# A helical minibinder against a plant cysteine proteinase inhibitor

The starting design was an 88-residue helical minibinder, set against a cysteine proteinase inhibitor from a flowering plant (Mesangiospermae). Nothing here rests on a binding measurement: every structure and every outcome is a computed prediction.

Target sequence: MATLGGARDSGCANSAEVEDLARFAVQEHNKKQNALLEFVRVVKAKEQVVTGTMHHLTLEAIDAGKKKLYEAKVWVKPWLNFKELQDFTHASDSPSVTPADLGANKGH

Starting design: SNYLFEEGGITEAEVKEMAREMARLARRRGMKPSIRMRIAMVLDRIQERRPGLTEEDLQEFLRRHERRLRRIVAEGFREVEEELAAAQ

The predicted pose of the binder on its target:
Amino acid sequence: MATLGGARDSGCANSAEVEDLARFAVQEHNKKQNALLEFVRVVKAKEQVVTGTMHHLTLEAIDAGKKKLYEAKVWVKPWLNFKELQDFTHASDSPSVTPADLGANKGH
Amino acid sequence: SNYLFEEGGITEAEVKEMAREMARLARRRGMKPSIRMRIAMVLDRIQERRPGLTEEDLQEFLRRHERRLRRIVAEGFREVEEELAAAQ
């Protein structure tokens, strides 16, 4: 049982809503950094109760022809139509990846 | 202990009124927020009235009083839902 204050898996987070937030994160990152990342998919999503909901997203995007993993934090207050990219970083797990990471992606 | 409630000057009555405000807002926006979303809405309202409270302060407040906050927020939302149902 997850506490209200702890991050938990977004049970409906494989939904279009989570994907929209991830695309927003990539778009905002591109604007702020003059980058050209191409969103691929959401890998993992968690949400946390704050003064709003903090979405912790692990997403895959293409940078200069290479797939890379990124972690983003998107702060959302749906009752105010507010969302804001709080953080966007290249994950320590490179998409050029350990053998374990290659096995995890299993021929999709 | 109700330490943050007492020190902060935030009472259960104030929290319930904030919950009622958020329930009316949710209804106007056509939203049916989960308990987690309802708590988030109320915490945001508390911070608006007390802008010196940090996210860490509100997280500790939530952790210490989770059951109490859940009850108060549920009561506020339920009261508004009943009021609106009776008015139709």

The binder lay across two target loops and the target's N-terminal segment. Its Leu25, Met31, Met37 and Met41 gathered around target Trp79 in one loop, while binder Arg29 hydrogen-bonded to that tryptophan's backbone and binder Asp44 formed a salt bridge with target Lys77. The binder's second and third helices covered the target stretch from Val49 to Gly52, where a strand runs into the other loop. At the target's N-terminal segment, binder Arg36 reached Gly6 and Arg8, and binder Glu66 rested against Leu4.

## Beside the target's N-terminal segment

The edit in round 1, R36I, was predicted to be deleterious relative to the starting design. Arg36, on the binder's second helix, had hydrogen-bonded to the backbone of target Gly6 and lain against Val49 and Arg8, despite sharing the latter's charge. Isoleucine has neither the reach nor the side-chain donors for that role. The variant could not be placed reliably on the target, so its contacts are unknown, and arginine was retained.

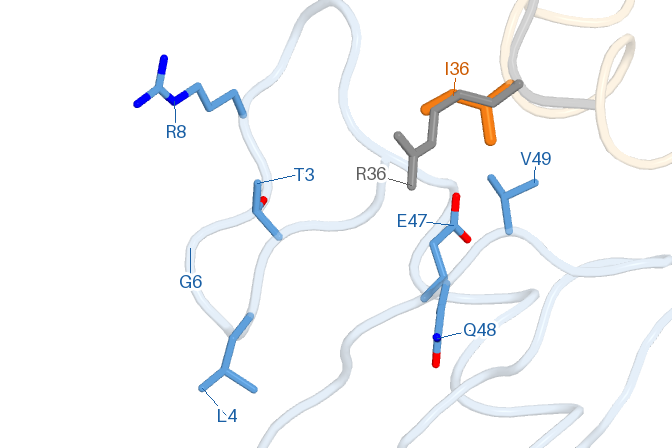
The R36I edit, with the old side chain in gray, the new one in orange and target residues, including Gly6, Arg8 and Val49, in blue. Dashes in these pictures mark polar contacts in a single prediction; the text counts only contacts that most of the models share.

In round 2, R70E was predicted to be neutral. Neither arginine nor glutamate at this position on the binder's third helix kept a consistent contact with the target, which probably explains why even a charge reversal mattered so little. The starting design remained the best design so far.

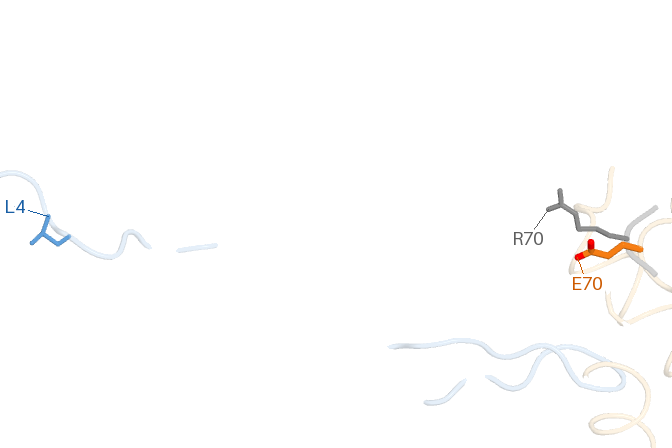
The R70E edit, shown with target Leu4.

## The Thr51 and Trp79 loops

Round 3 introduced L58I, which was predicted to stabilize the complex. Leu58, on the binder's third helix, had only grazed target Thr51, whereas isoleucine settled against it. Binder Leu43 also came into contact with Thr51, while binder Glu55 lost its hydrogen bonds to that residue. Isoleucine branches closer to the backbone than leucine, and the snugger fit around the threonine may have outweighed the lost bonds. The edit was carried forward.

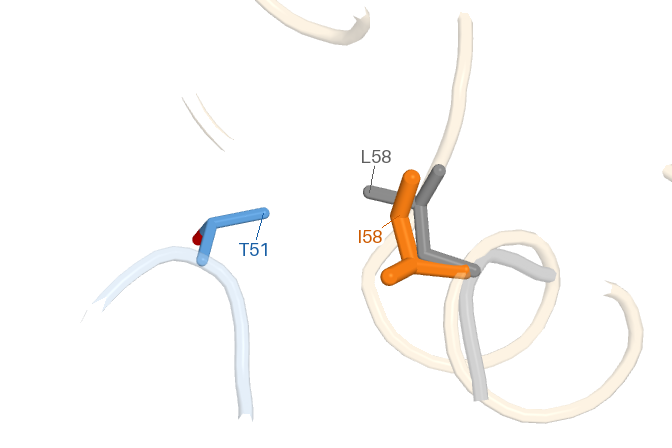
The L58I edit, shown with target Thr51.

M31S, in round 4, was predicted to destabilize the complex. From the loop between the binder's first two helices, Met31 had lain against target Pro78 and Trp79, and serine engaged neither. Binder Arg29 gained contact with Trp79 and a hydrogen bond to target Asn81, but these apparently could not replace a flexible nonpolar side chain covering the rings. Methionine stayed.

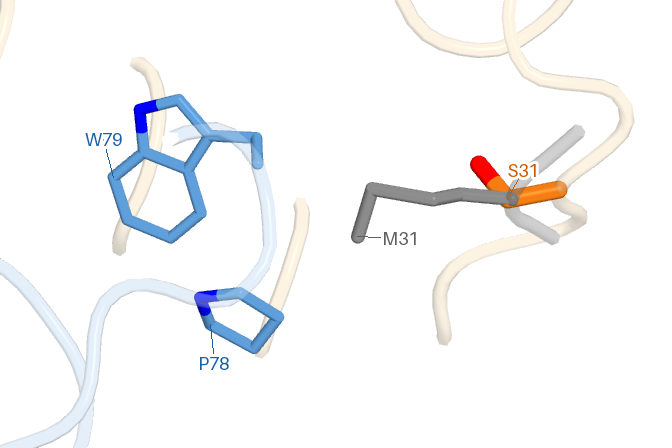
The M31S edit, shown with target Pro78 and Trp79.

Round 5 tested M37Y, and the edit was predicted to be strongly deleterious. Met37, on the binder's second helix, had also touched target Pro78 and Trp79. With tyrosine, no trustworthy arrangement of the complex emerged. A plausible reading is that methionine could bend around these target rings where a rigid, bulky phenol could not. The edit was discarded.

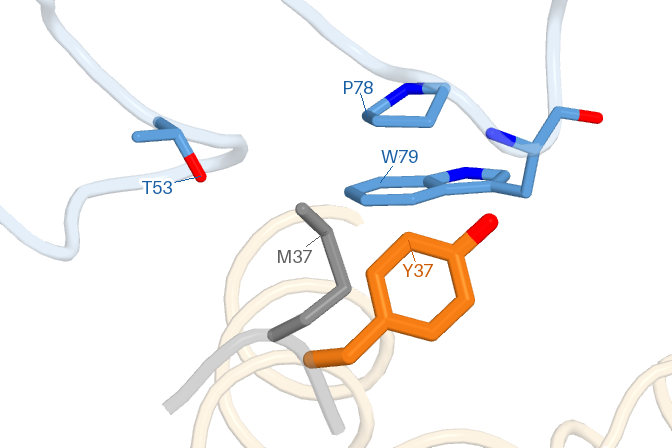
The M37Y edit, shown with target Thr53, Pro78 and Trp79.

In round 6, I58A was predicted to be deleterious. Alanine made only glancing contact with target Thr51, and binder Glu55 recovered its hydrogen bonds to that residue. Leucine and alanine thus shared a pattern: both allowed those bonds, both left position 58 loosely engaged, and both fared worse than isoleucine. This suggested that close nonpolar contact was worth more here than the glutamate's bonds, and binder Ile58 was kept.

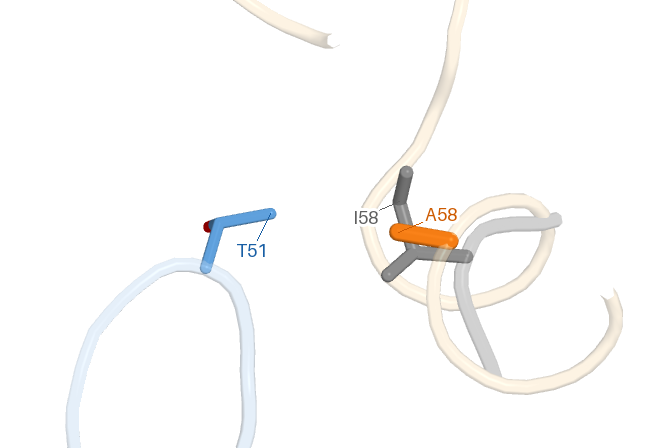
The I58A edit, shown with target Thr51.

The edit in round 7, L43F, was predicted to destabilize the complex. Both leucine and phenylalanine at this site on the binder's second helix touched target Thr51, so the contacts did not account for the difference. The flat, larger ring may simply have fitted less comfortably. The best design so far kept its leucine.

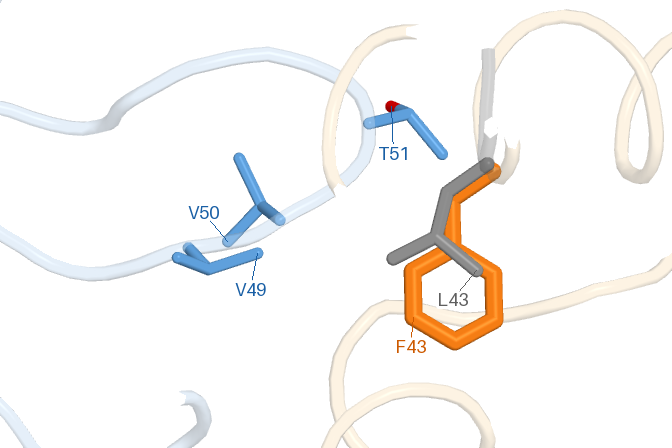
The L43F edit, shown with target Val49, Val50 and Thr51.

Round 8 brought Q47K, which was predicted to be beneficial. In the best design so far, Gln47 on the second helix both touched target Thr51 and hydrogen-bonded to it. Lysine preserved the contact without the bond, and binder Glu55 regained hydrogen bonds to the threonine's side chain and backbone. The change of polar partner may have helped, although the contacts did not establish a cause. Lys47 was carried forward with Ile58.

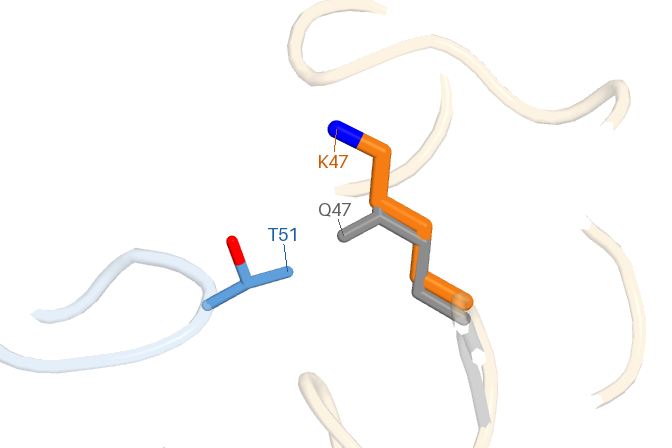
The Q47K edit, shown with target Thr51.

## Polar contacts along the strands and loop edge

In round 9, R36K was predicted to destabilize the complex severely. By this stage binder Arg36 formed a salt bridge with target Glu47 and lay against target Leu4, Arg8 and Val49. Lysine held only the Val49 contact. Positive charge alone was evidently insufficient, and the longer reach and broad, flat guanidinium group of arginine probably let it bridge the strand and the N-terminal segment. The edit was dropped.

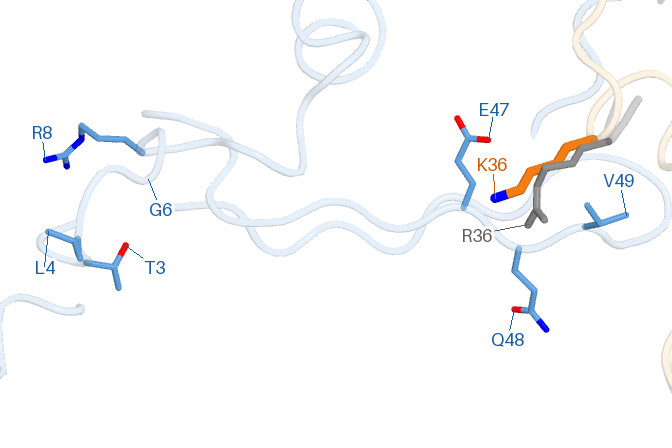
The R36K edit, shown with target residues including Leu4, Arg8, Glu47 and Val49.

E55R, in round 10, was predicted to stabilize the complex. Glu55, on the binder's third helix, had touched target Val50 and hydrogen-bonded to Thr51. Arginine gave up these contacts for a hydrogen bond to Gln86 on a target strand, and binder Leu62 gained contact with target Gly5. The longer side chain seems to have reached a more useful partner, again suggesting that the glutamate's bonds were dispensable. The best design so far now carried L58I+Q47K+E55R.

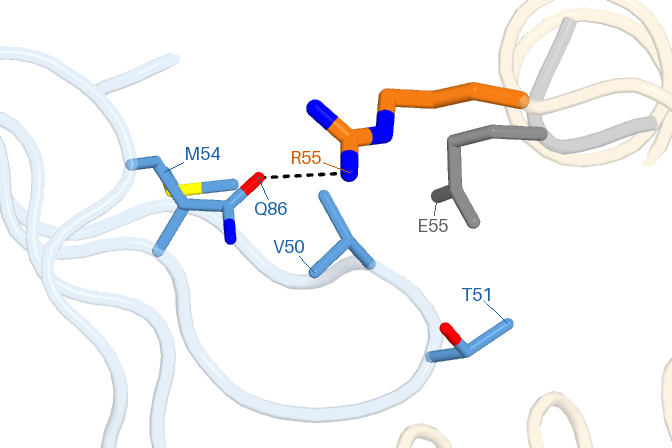
The E55R edit, shown with target Val50, Thr51, Met54 and Gln86.

Round 11 tried the reversion K47Q, which was predicted to be deleterious. Binder Lys47 now scarcely reached target Thr51, and glutamine restored closer contact, so the contacts did not explain the result. Lysine had been preferred with either glutamate or arginine at binder position 55, which argues that its advantage did not depend solely on the Glu55 bonds seen in round 8. It stayed in the design.

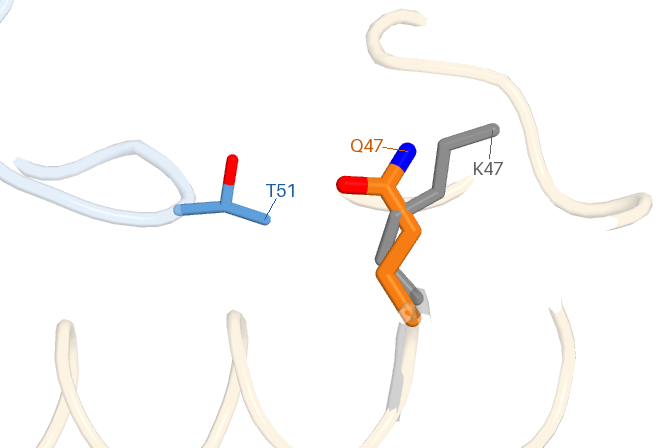
The K47Q edit, shown with target Thr51.

In round 12, R36Q was predicted to be strongly deleterious. Glutamine still touched target Leu4 and Val49, but lost the salt bridge to Glu47 and the contact with Arg8. Removing a positive charge from beside target Arg8 might have been expected to help, yet any such relief was apparently outweighed. Binder Arg36 was retained, having now done better than a nonpolar, a cationic and a neutral polar replacement.

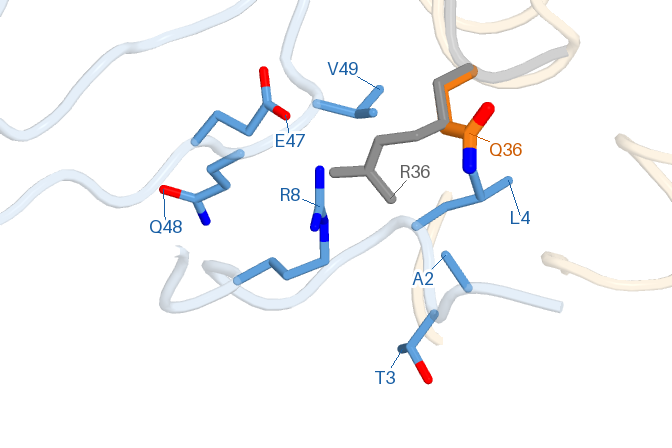
The R36Q edit, shown with target residues including Leu4, Arg8, Glu47 and Val49.

## The central surface around Val49 and Lys77

The edit in round 13, L62R, was predicted to destabilize the complex greatly. Leu62, on the binder's third helix, had spanned target Leu4, Gly5 and Val49, of which arginine kept only Val49. The disturbance spread: binder Arg36 lost contact with target Leu4 and Arg8, and binder Ile39 with Leu4. Leucine probably anchored a hydrophobic cluster that held the target's N-terminal segment, a setting poorly suited to a charged group. The edit was not kept.

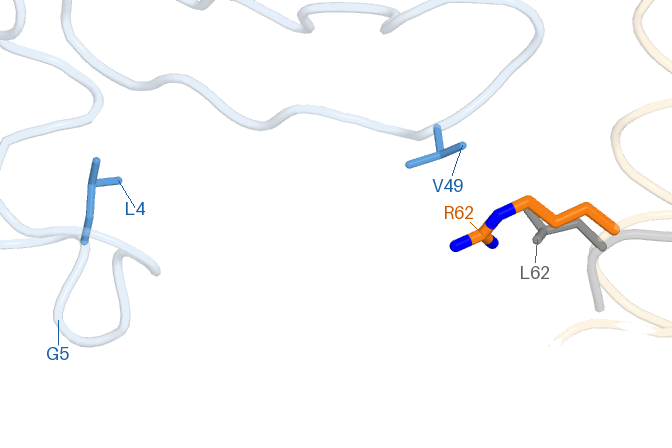
The L62R edit, shown with target Leu4, Gly5 and Val49.

Round 14 tested D44E, which was predicted to be deleterious. Glutamate at this site on the binder's second helix preserved the salt bridge to target Lys77 and the contact with Trp79, but no longer touched Thr51. Since the charge was unchanged, the likely cause was the extra methylene group, with the shorter aspartate fitting better between the two target loops. Aspartate remained.

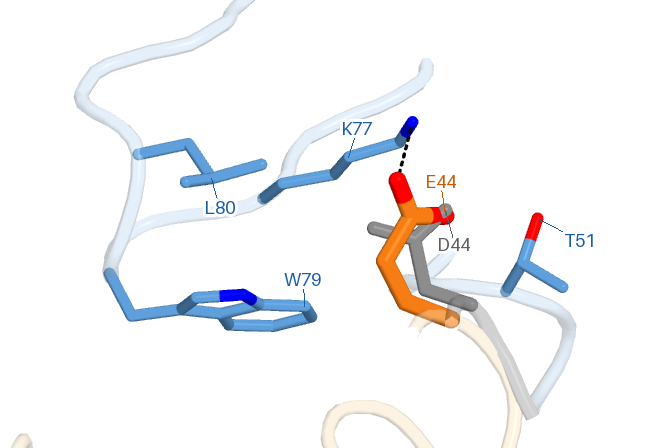
The D44E edit, shown with target Thr51, Lys77, Trp79 and Leu80.

A40L, in round 15, was predicted to be highly deleterious. Ala40, on the binder's second helix, had sat against target Gly52 and Trp79. Leucine kept the Trp79 contact but met Val49 in place of Gly52. Although binder Arg55 gained contact with target Val50, binder Met31, Arg36 and Leu43 lost theirs with target Pro78, Val49 and Thr51, respectively. Alanine opposite glycine lets two backbones approach closely, and the larger side chain probably wedged them apart. Alanine was retained.

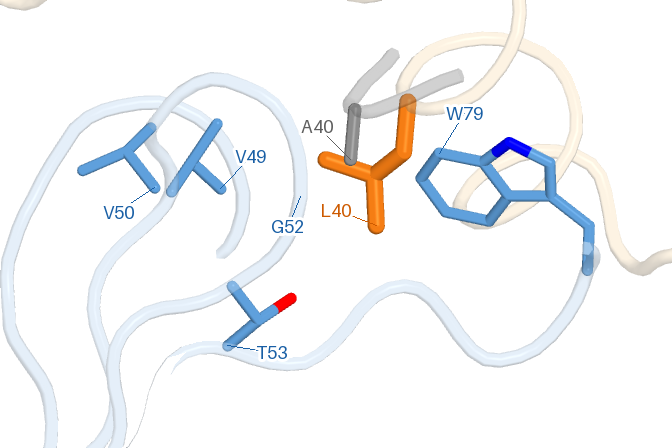
The A40L edit, shown with target residues including Val49, Gly52 and Trp79.

In round 16, Q59W was predicted to destabilize the complex by a wide margin. Gln59, on the binder's third helix, had hydrogen-bonded to the backbones of target Gly5 and Val49 while resting against Val50. Tryptophan merely brushed target Gln48. A glutamine amide can both donate and accept hydrogen bonds, which likely suited it to linking two separate stretches of target backbone as a bulky indole could not. The edit was set aside.

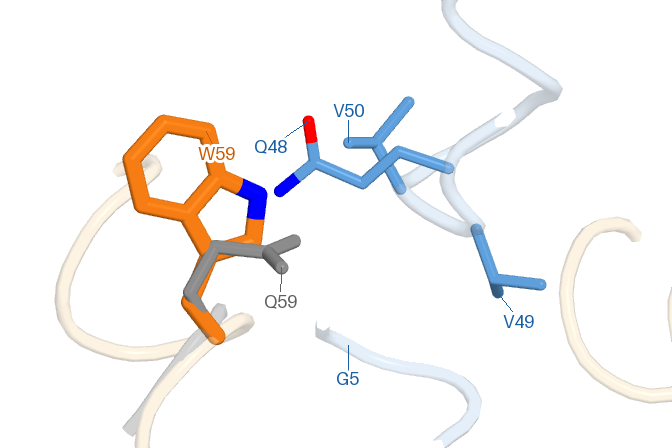
The Q59W edit, shown with target Gly5, Gln48, Val49 and Val50.

## The flanks at Leu4 and Thr51

Round 17 introduced R70F, which was predicted to be neutral. Binder Arg70 touched target Leu4 in the best design so far, whereas phenylalanine found no lasting partner on the target. Together with round 2, this suggested a peripheral position whose contact contributed little. The design was left unchanged.

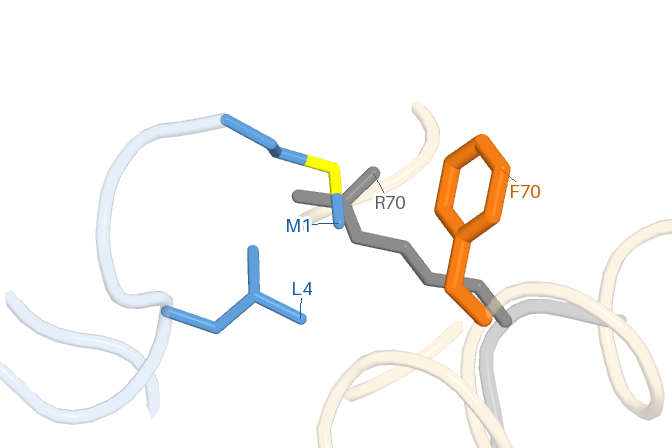
The R70F edit, shown with target Met1 and Leu4.

In round 18, L43A was predicted to be deleterious. Alanine still touched target Thr51, but binder Gln59 lost its hydrogen bond to the backbone of target Val49, and binder Arg36 and Leu62 both lost contact with target Leu4. A new bond from Arg36 to the backbone of target Thr3 apparently did not compensate. With phenylalanine also disfavored, leucine seemed to offer the size and shape that best supported its neighbors, and it was kept.

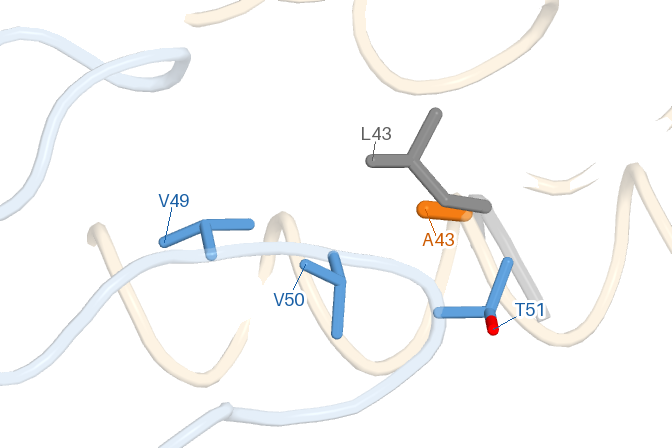
The L43A edit, shown with target Val49, Val50 and Thr51.

## The interface as a whole

The best design overall carried L58I+Q47K+E55R. Together these edits were predicted to be strongly beneficial relative to the starting design, and the interface was modelled with confidence.

Final design: SNYLFEEGGITEAEVKEMAREMARLARRRGMKPSIRMRIAMVLDRIKERRPGLTREDIQEFLRRHERRLRRIVAEGFREVEEELAAAQ

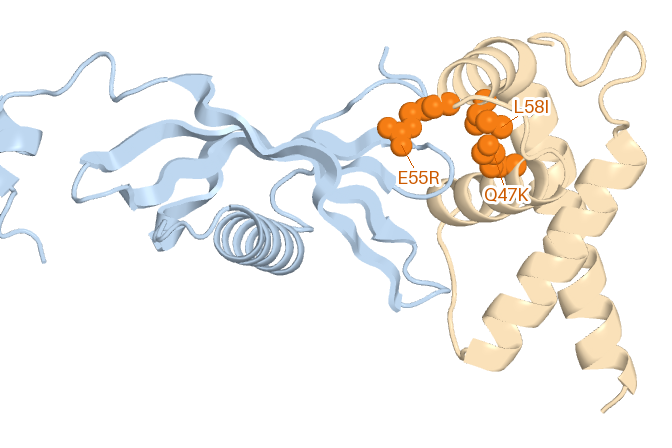
The whole final complex, with the target in pale blue, the binder in pale orange and the side chains that differ from the start as orange spheres.

The predictions favored a binder that held both target loops and the N-terminal segment at once. Over target Pro78 and Trp79, they favored flexible nonpolar methionines at binder positions 31 and 37. Binder Leu25, Arg29 and Met41 also met Trp79, but were never varied. Between the loops, the binder did best with a small Ala40 facing target Gly52 and a short, acidic Asp44 paired with target Lys77. Around target Thr51, the preference was for medium-sized aliphatic side chains, binder Leu43 and Ile58.

Where target Val49 neighbored the N-terminal segment, the predictions favored binder Arg36 for its reach and its salt bridge to target Glu47, binder Gln59 for its hydrogen bonds to backbone, and binder Leu62 for nonpolar contact. Lysine was preferred at binder position 47, for unclear reasons, and arginine at 55, within reach of target Gln86, while position 70 tolerated both replacements tried.

The changes the predictions most disfavored were added bulk at binder positions 37, 40 and 59, a charged side chain at 62, and the loss of Arg36. Shortening the side chains at 31, 43 or 58 was also costly. Even exchanges that preserved charge at 36 and 44 were predicted to weaken the complex, suggesting that this target selects for side-chain length and shape as well as chemical class.